# Designing a nanobody against a Bacillota ferritin family protein

A glutamate on a helix sits in the middle of this site, with hydrophobic side chains around it and a short strand nearby. It belongs to the target, a ferritin family protein from a Bacillota bacterium, and the sequence shown may be just one domain. The binder is a 122-residue nanobody (VHH). Every structure and binding effect described here is computed, not measured.

Target sequence: MGNILKFALQMELDGKNFYHKLALHVKDSSHKKALLSLANDEEKHYHQIKAMLETDLNKDLDTEQLVGLQNVFQEQVFVVDYEQLSIIEIYQLALRFEELSVLFYRELAANSMDKAVKTVFIQLSEEEEMHRLQIWQLIQLLNRPEEWYPYLDL

Starting nanobody: QVQLQESGGGLVQAGGSLRLSCAASGNTSSINSMGWYRQAPGKERELVAGITRSGATIYADSVKGRFTISRDNAKNTVYLQMNSLKPEDTAVYYCAVSELYVPLGVGDVNYWGQGTQVTVSS

Here is the predicted structure of the unmutated complex.
Amino acid sequence: MGNILKFALQMELDGKNFYHKLALHVKDSSHKKALLSLANDEEKHYHQIKAMLETDLNKDLDTEQLVGLQNVFQEQVFVVDYEQLSIIEIYQLALRFEELSVLFYRELAANSMDKAVKTVFIQLSEEEEMHRLQIWQLIQLLNRPEEWYPYLDL
Amino acid sequence: QVQLQESGGGLVQAGGSLRLSCAASGNTSSINSMGWYRQAPGKERELVAGITRSGATIYADSVKGRFTISRDNAKNTVYLQMNSLKPEDTAVYYCAVSELYVPLGVGDVNYWGQGTQVTVSS
Repeated sequence: MGNILKFALQMELDGKNFYHKLALHVKDSSHKKALLSLANDEEKHYHQIKAMLETDLNKDLDTEQLVGLQNVFQEQVFVVDYEQLSIIEIYQLALRFEELSVLFYRELAANSMDKAVKTVFIQLSEEEEMHRLQIWQLIQLLNRPEEWYPYLDL
Repeated sequence: QVQLQESGGGLVQAGGSLRLSCAASGNTSSINSMGWYRQAPGKERELVAGITRSGATIYADSVKGRFTISRDNAKNTVYLQMNSLKPEDTAVYYCAVSELYVPLGVGDVNYWGQGTQVTVSS
């Protein structure tokens, strides 16, 4: 079993790099800015976890109930043609990662015995949930069909 | 309801080629991505290749460079060209469609085909 904080650190680094990669393939400046803002937030999370690893708060949190989350990031084996993704497809990838991140931090919080560590994981899960909701709302706006229009009785 | 009709499986020698096809019919307006999954005996079903409505492709690392996915949106048909086949590619191959724009796992699939056997002999 690896150290759970080391896995979380790698997940945040992968998330930062993921959002940077998505932003590279987006032409619209407001969408690119949104993706880069998400990358910056992942970088903040990376540094928070790194600080925990470097202090007495770095307890061995090696628990078996998180194996599934660990496998998602350590066994990533897909090759995606990012250049051809549409903006809604990019946000769906982002949504998937935010959903996994929310689940991950909720599990870490539930299994933390140290109150300070638990509080950090709760805060991180809430930040990822805010990202998930924001991205989900963008997908709904981008995915509005023409038949969704209300009657306009002019 | 979407109905999937697969074809093109069979027995082939290692190094050979097969082309799978799958036509979707029924209420297809909600289909955003199509793909191929495979399941070897005793293993979990896994994504082989996916293709989005916009044409973006997704490949399992183990098949990249050997397999090519394509789709014909007018016919709601997805194809998998499988070249340089290996015995490790032996599996039941399932056509899949999803309302999600980028399907990465089996939980993302809304409709499955019946499956077609691909057997690669050494």

Residues are numbered sequentially along each chain, not by an antibody scheme. At the start, the binder's CDR2 runs along the target's strand and reaches the target's Glu89, while CDR3 lies across the helical surface. Each candidate is an edited copy of the current lead, the best design so far, and is compared with it.

## 1. Ser54Asn + Leu104Asp

If Ser54Asn + Leu104Asp is tested, it is predicted to come out far behind the current lead, the starting nanobody. In the lead, Ser54 of CDR2 hydrogen-bonds to the target's Glu89 and Gln84 backbone, and Leu104 of CDR3 rests against the target's Phe78 and Arg96.

The candidate has no reliable bound structure, so any explanation is an inference. Asparagine may be too large for the serine's place. Aspartate could in principle pair with arginine, but it removes a hydrophobic surface beside an aromatic ring. Neither edit is kept.

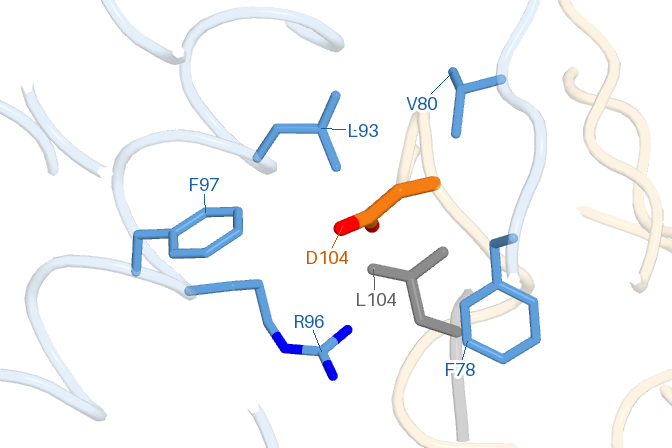
Leu104Asp, laid onto the earlier pose, with the old side chain in gray, the new one in orange and target residues, including Phe78, Leu93 and Arg96, in blue. Each close-up shows one of several predicted models, with close polar atoms joined by dashes; the discussion ignores those that don't recur across predictions.

## 2. Thr52Lys + Tyr101Phe

From what the model says, Thr52Lys + Tyr101Phe likely diminishes binding greatly. Thr52 of CDR2 touches and hydrogen-bonds to the target's Glu89. Tyr101 of CDR3 lies over the target's Ile88, Glu89 and Gln92 and hydrogen-bonds to its Asn143.

The candidate cannot be placed with confidence. Lysine complements glutamate in charge but may be too long for this spot, and phenylalanine keeps the ring without the hydroxyl. Either could be responsible, and both are dropped.

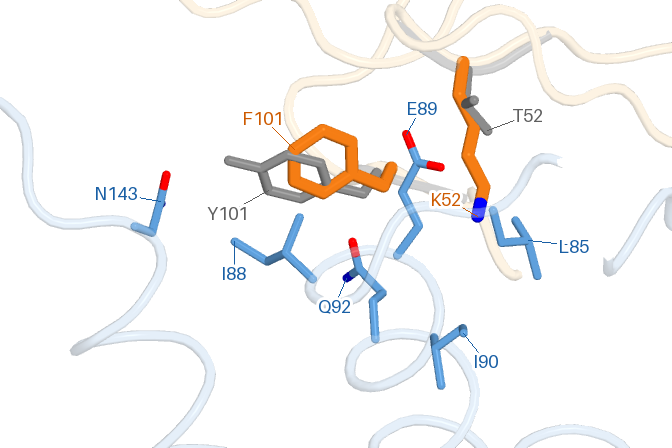
Tyr101Phe and Thr52Lys, laid onto the earlier pose, near the target's Ile88, Glu89, Gln92 and Asn143.

## 3. Val106Ala

Against the target, the Val106Ala variant is predicted to perform far worse than the current lead. Val106 sits in CDR3 and makes no lasting contact with the target, yet shortening it leaves the complex without a dependable model. The contacts do not explain this, and the lead is unchanged.

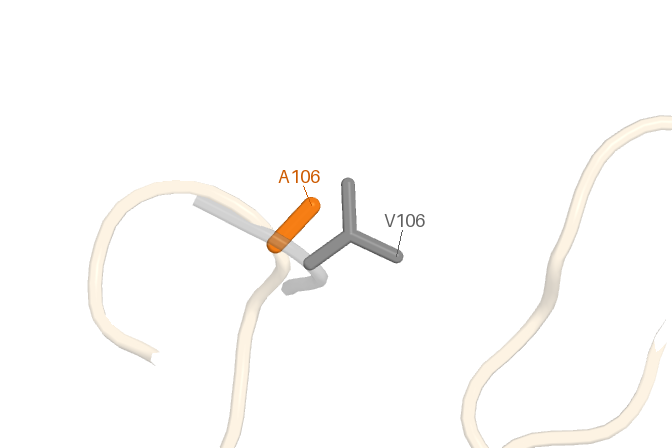
Val106Ala, laid onto the earlier pose, with no target residue close enough to draw.

## 4. Arg53Asn + Asp108Asn

It seems from the modelling that the Arg53Asn + Asp108Asn variant binds much less strongly than the current lead. Arg53 of CDR2 only grazes the target's Glu89, while Asp108 of CDR3 forms a salt bridge with the target's Arg96.

Each edit neutralizes a charge that faces an opposite one, and no clear binding arrangement emerges. Lost electrostatic attraction is a plausible cause, though the two contributions cannot be separated. Both edits are discarded.

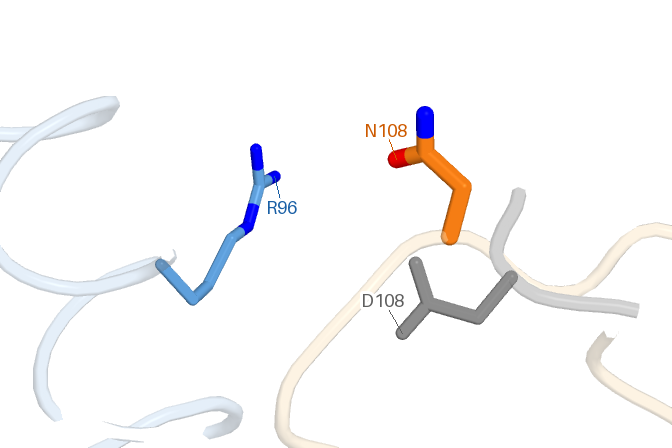
Asp108Asn beside the target's Arg96.

## 5. Tyr59Asn + Tyr101Asp

Carrying Tyr59Asn + Tyr101Asp, the binder is expected to attach far less firmly. Tyr59 of CDR2 makes a backbone-to-backbone hydrogen bond with the target's Val79, which asparagine could also make. Aspartate at 101 removes the ring that covers the target's Ile88 and Gln92 and puts a negative charge near its Glu89.

That makes the CDR3 edit the easier suspect, but with no trustworthy bound model, this remains a guess. The starting nanobody stays the lead.

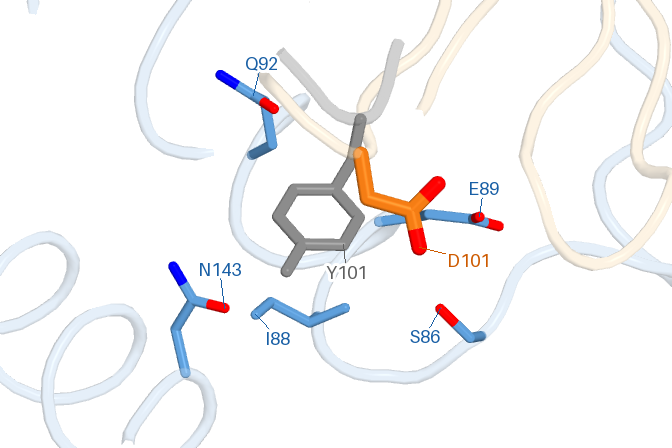
Tyr101Asp, laid onto the earlier pose, among the target's Ile88, Glu89, Gln92 and Asn143.

## 6. Thr57Arg + Leu100Lys

If Thr57Arg + Leu100Lys is tested, predictions put it ahead of the current lead. In CDR2, Arg57 keeps the threonine's backbone hydrogen bond to the main chain of the target's Asp81. In CDR3, Leu100 rests on the target's Gln92, whereas Lys100 only brushes it.

Neither side chain gains a contact. Added positive charge may suit a site containing Asp81 and Glu89, but no new salt bridge supports that idea, and neither edit can be credited alone. Both are carried forward in the new lead.

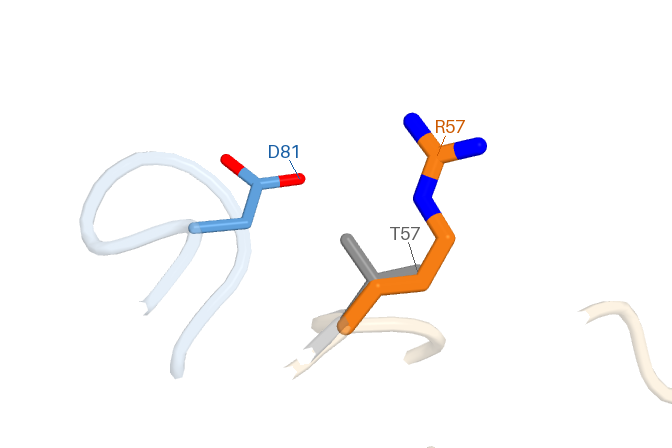
Thr57Arg next to the target's Asp81.

## 7. Tyr59Asp + Tyr101Phe

From what the model says, Tyr59Asp + Tyr101Phe likely weakens binding by a wide margin. Aspartate brings a charge to the binder position paired with the target's hydrophobic Val79. Phenylalanine again lacks the hydroxyl that can bond to the target's Asn143.

The bound arrangement is too uncertain to read. Tyr101Phe has now fared poorly with two different partners, which suggests that the hydroxyl matters without proving it. Neither edit is retained.

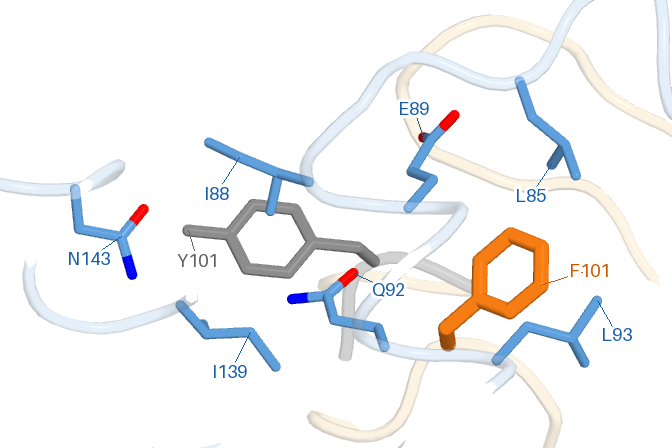
Tyr101Phe with the target's Ile88, Glu89, Gln92, Ile139 and Asn143.

## 8. Thr52Asp + Leu104Phe

Against the target, the Thr52Asp + Leu104Phe variant is computed to perform much worse than the current lead. Aspartate replaces the binder's hydrogen-bonding threonine with a charge that should repel the target's Glu89. Leu104, which in this lead nestles against the target's Leu93 and Arg96, becomes a bulkier ring.

No convincing complex results. With both charges at 52 appearing in poor candidates, a small neutral side chain may fit best, although crowding at 104 could also account for this outcome. The pair is dropped.

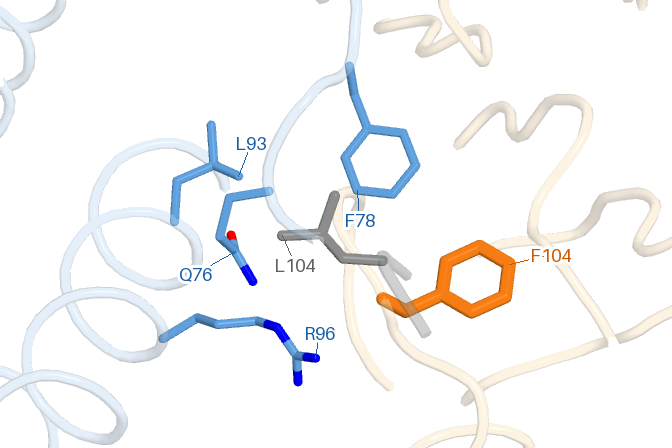
Leu104Phe, laid onto the earlier pose, near the target's Phe78, Leu93 and Arg96.

## 9. Tyr101Leu + Leu104Phe

It seems that the Tyr101Leu + Leu104Phe variant binds far less strongly than the current lead, as modelled. Both CDR3 positions stay hydrophobic, but leucine cannot reproduce the tyrosine's flat ring or its bond to the target's Asn143, and phenylalanine needs more room by the target's Leu93.

The candidate finds no well-defined position on the target, hinting that hydrophobicity alone is not enough for this loop. The lead stands.

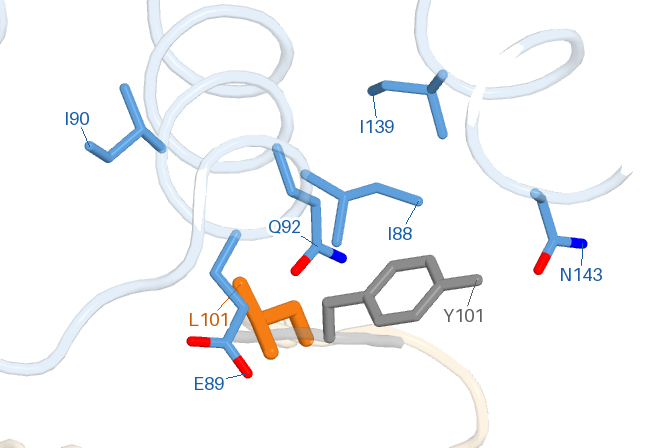
Tyr101Leu, laid onto the earlier pose, by the target's Ile88, Glu89, Gln92 and Asn143.

## 10. Ser54Ala + Leu104Gly

Carrying Ser54Ala + Leu104Gly, the binder is predicted to hold the target much less firmly. Alanine removes the hydroxyl from a serine that bonds to the target's Gln84 backbone and Glu89. Glycine removes the side chain that meets the target's Leu93 and Arg96, and may loosen CDR3.

Again the placement is unreliable, and either loss could be the cause. Neither edit goes forward.

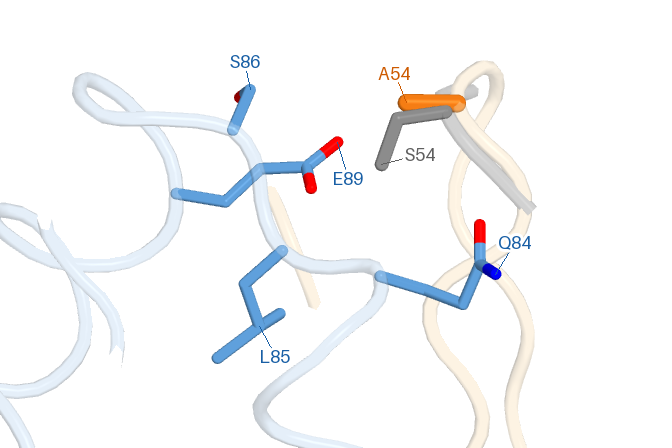
Ser54Ala, laid onto the earlier pose, alongside the target's Gln84, Leu85, Ser86 and Glu89.

## 11. Thr28Ile + Val106Ala

If Thr28Ile + Val106Ala is tested, it is expected to come out ahead of the current lead. Neither position 28 in CDR1 nor position 106 in CDR3 touches the target consistently, before or after, so contacts offer no explanation.

Val106Ala alone fares very poorly in candidate 3, but that candidate also lacks Arg57 and Lys100, so the difference cannot be assigned to Ile28. Both edits join the lead.

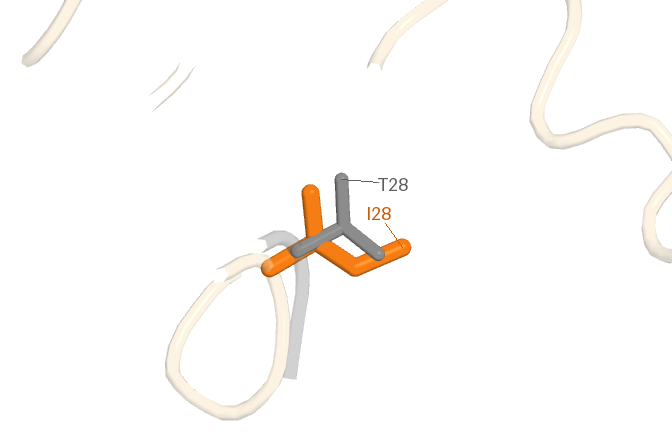
Thr28Ile, with no target residue near enough to draw.

## 12. Val102Ile

From what the model says, Val102Ile likely reduces binding sharply. Val102 of CDR3 fits against the target's Glu89, Gln92 and Leu93, whereas isoleucine keeps only the contact with Leu93.

This single edit adds just one carbon, which suggests a snug spot where extra bulk can disturb the loop's fit on the helix. Valine stays.

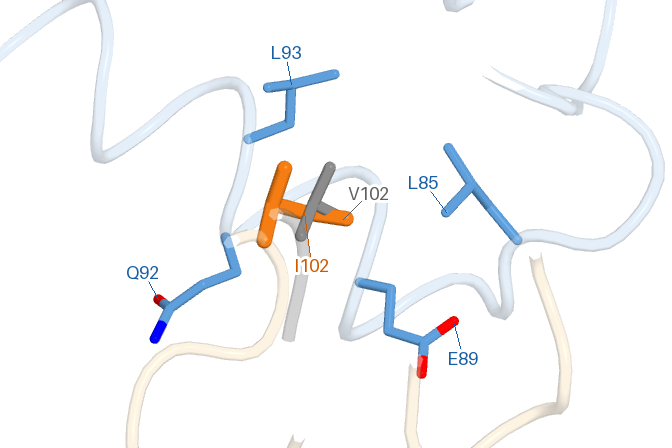
Val102Ile facing the target's Leu85, Glu89, Gln92 and Leu93.

## 13. Tyr59Ile

Against the target, the Tyr59Ile variant is predicted to perform better than the current lead. Ile59 preserves the backbone hydrogen bond with the target's Val79, and the neighboring framework residue Ala60 now touches the target's Phe78.

Isoleucine branches close to the backbone and favors strand geometry, so it may help this segment settle against the target's strand. Asparagine and aspartate favor that geometry less, though their candidates also alter Tyr101. This becomes the lead.

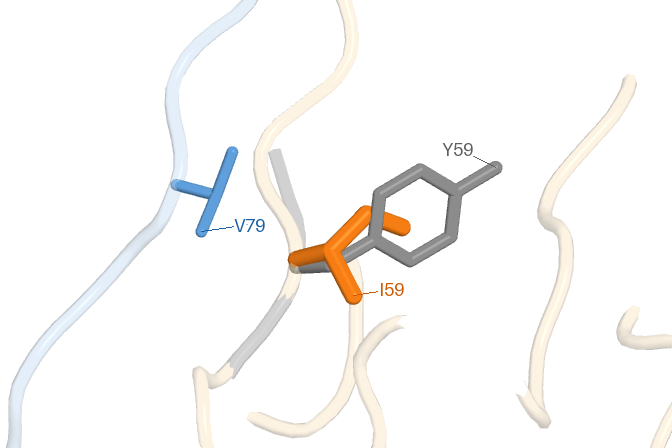
Tyr59Ile beside the target's Val79.

## 14. Arg57Lys

It seems from the prediction that the Arg57Lys variant binds about as strongly as the current lead. Lysine keeps both the positive charge and the main-chain bond to the target's Asp81, so arginine's particular shape appears unnecessary. With nothing gained, Arg57 remains.

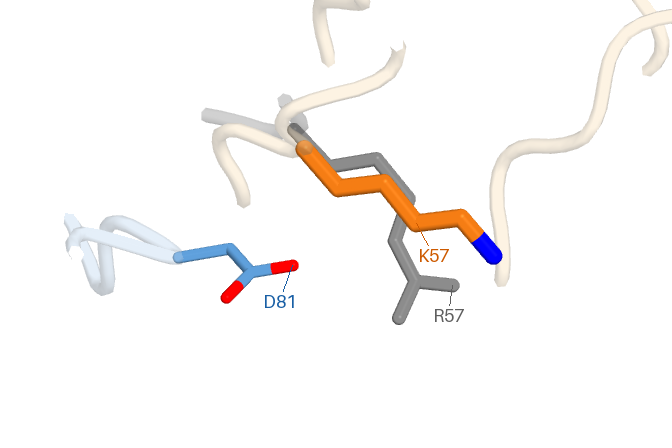
Arg57Lys next to the target's Asp81.

## 15. Arg57Lys + Val102Ile

Carrying Arg57Lys + Val102Ile, the binder is predicted to attach less firmly. Lys57 keeps the backbone bond to the target's Asp81, and this time Ile102 retains the valine's contacts with the target's Glu89, Gln92 and Leu93.

Because Arg57Lys alone is neutral, Val102Ile is the likely cause. The contacts do not show why, though a strained fit would agree with candidate 12. Neither edit is kept.

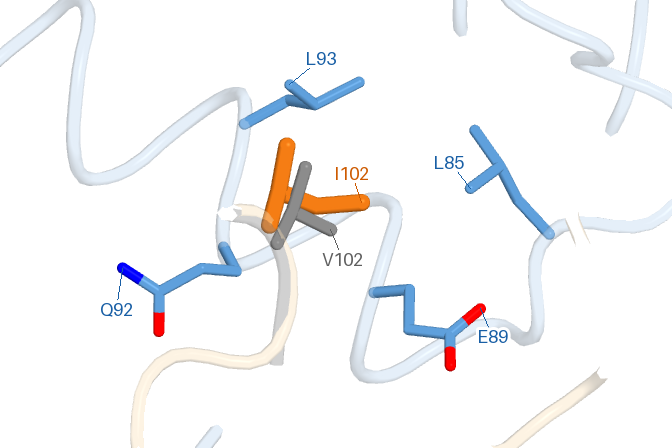
Val102Ile against the target's Leu85, Glu89, Gln92 and Leu93.

## The resulting design

The best design overall is candidate 13, carrying Thr28Ile + Thr57Arg + Tyr59Ile + Leu100Lys + Val106Ala. It is predicted to bind far better than the starting nanobody, with moderate confidence in the modelled interface.

Final nanobody: QVQLQESGGGLVQAGGSLRLSCAASGNISSINSMGWYRQAPGKERELVAGITRSGARIIADSVKGRFTISRDNAKNTVYLQMNSLKPEDTAVYYCAVSEKYVPLGAGDVNYWGQGTQVTVSS

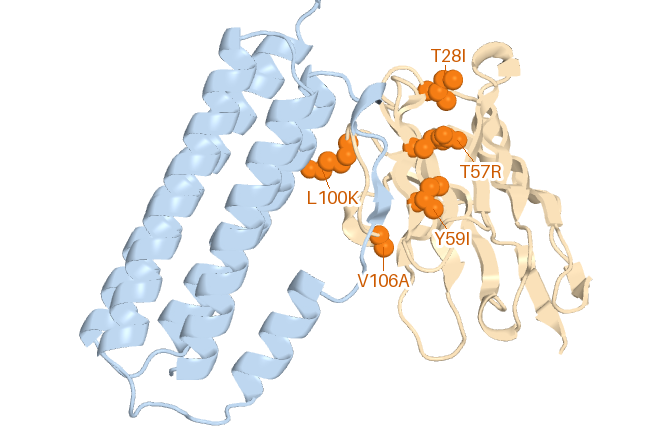
The whole final complex, with the target in pale blue, the binder in pale orange and side chains that differ from the start as orange spheres.

## What this target wants from a binder

The predictions favor backbone pairing along the target's strand and flanking loops, with binder positions 57, 59 and 61 bonding to the target's Asp81, Val79 and Val77. Side chains here have some freedom: arginine and lysine serve equally at 57, and isoleucine improves on tyrosine at 59. The binder's Leu47, Ile58 and Ala60 supply hydrophobic contact with the target's Phe78.

Around the target's Glu89, the favored designs keep small hydroxyl-bearing side chains, Thr52 and Ser54. On the helical surface, they keep Tyr101 for its ring and its bond to the target's Asn143, a compact Val102, and a medium-sized hydrophobic Leu104 beside the target's Phe78 and Arg96.

The clearest thing to avoid is enlarging Val102 to isoleucine. The predictions also disfavor charge at 52, replacing Ser54, Tyr101 or Leu104, and neutralizing Arg53 together with Asp108, although all of that evidence comes from paired edits.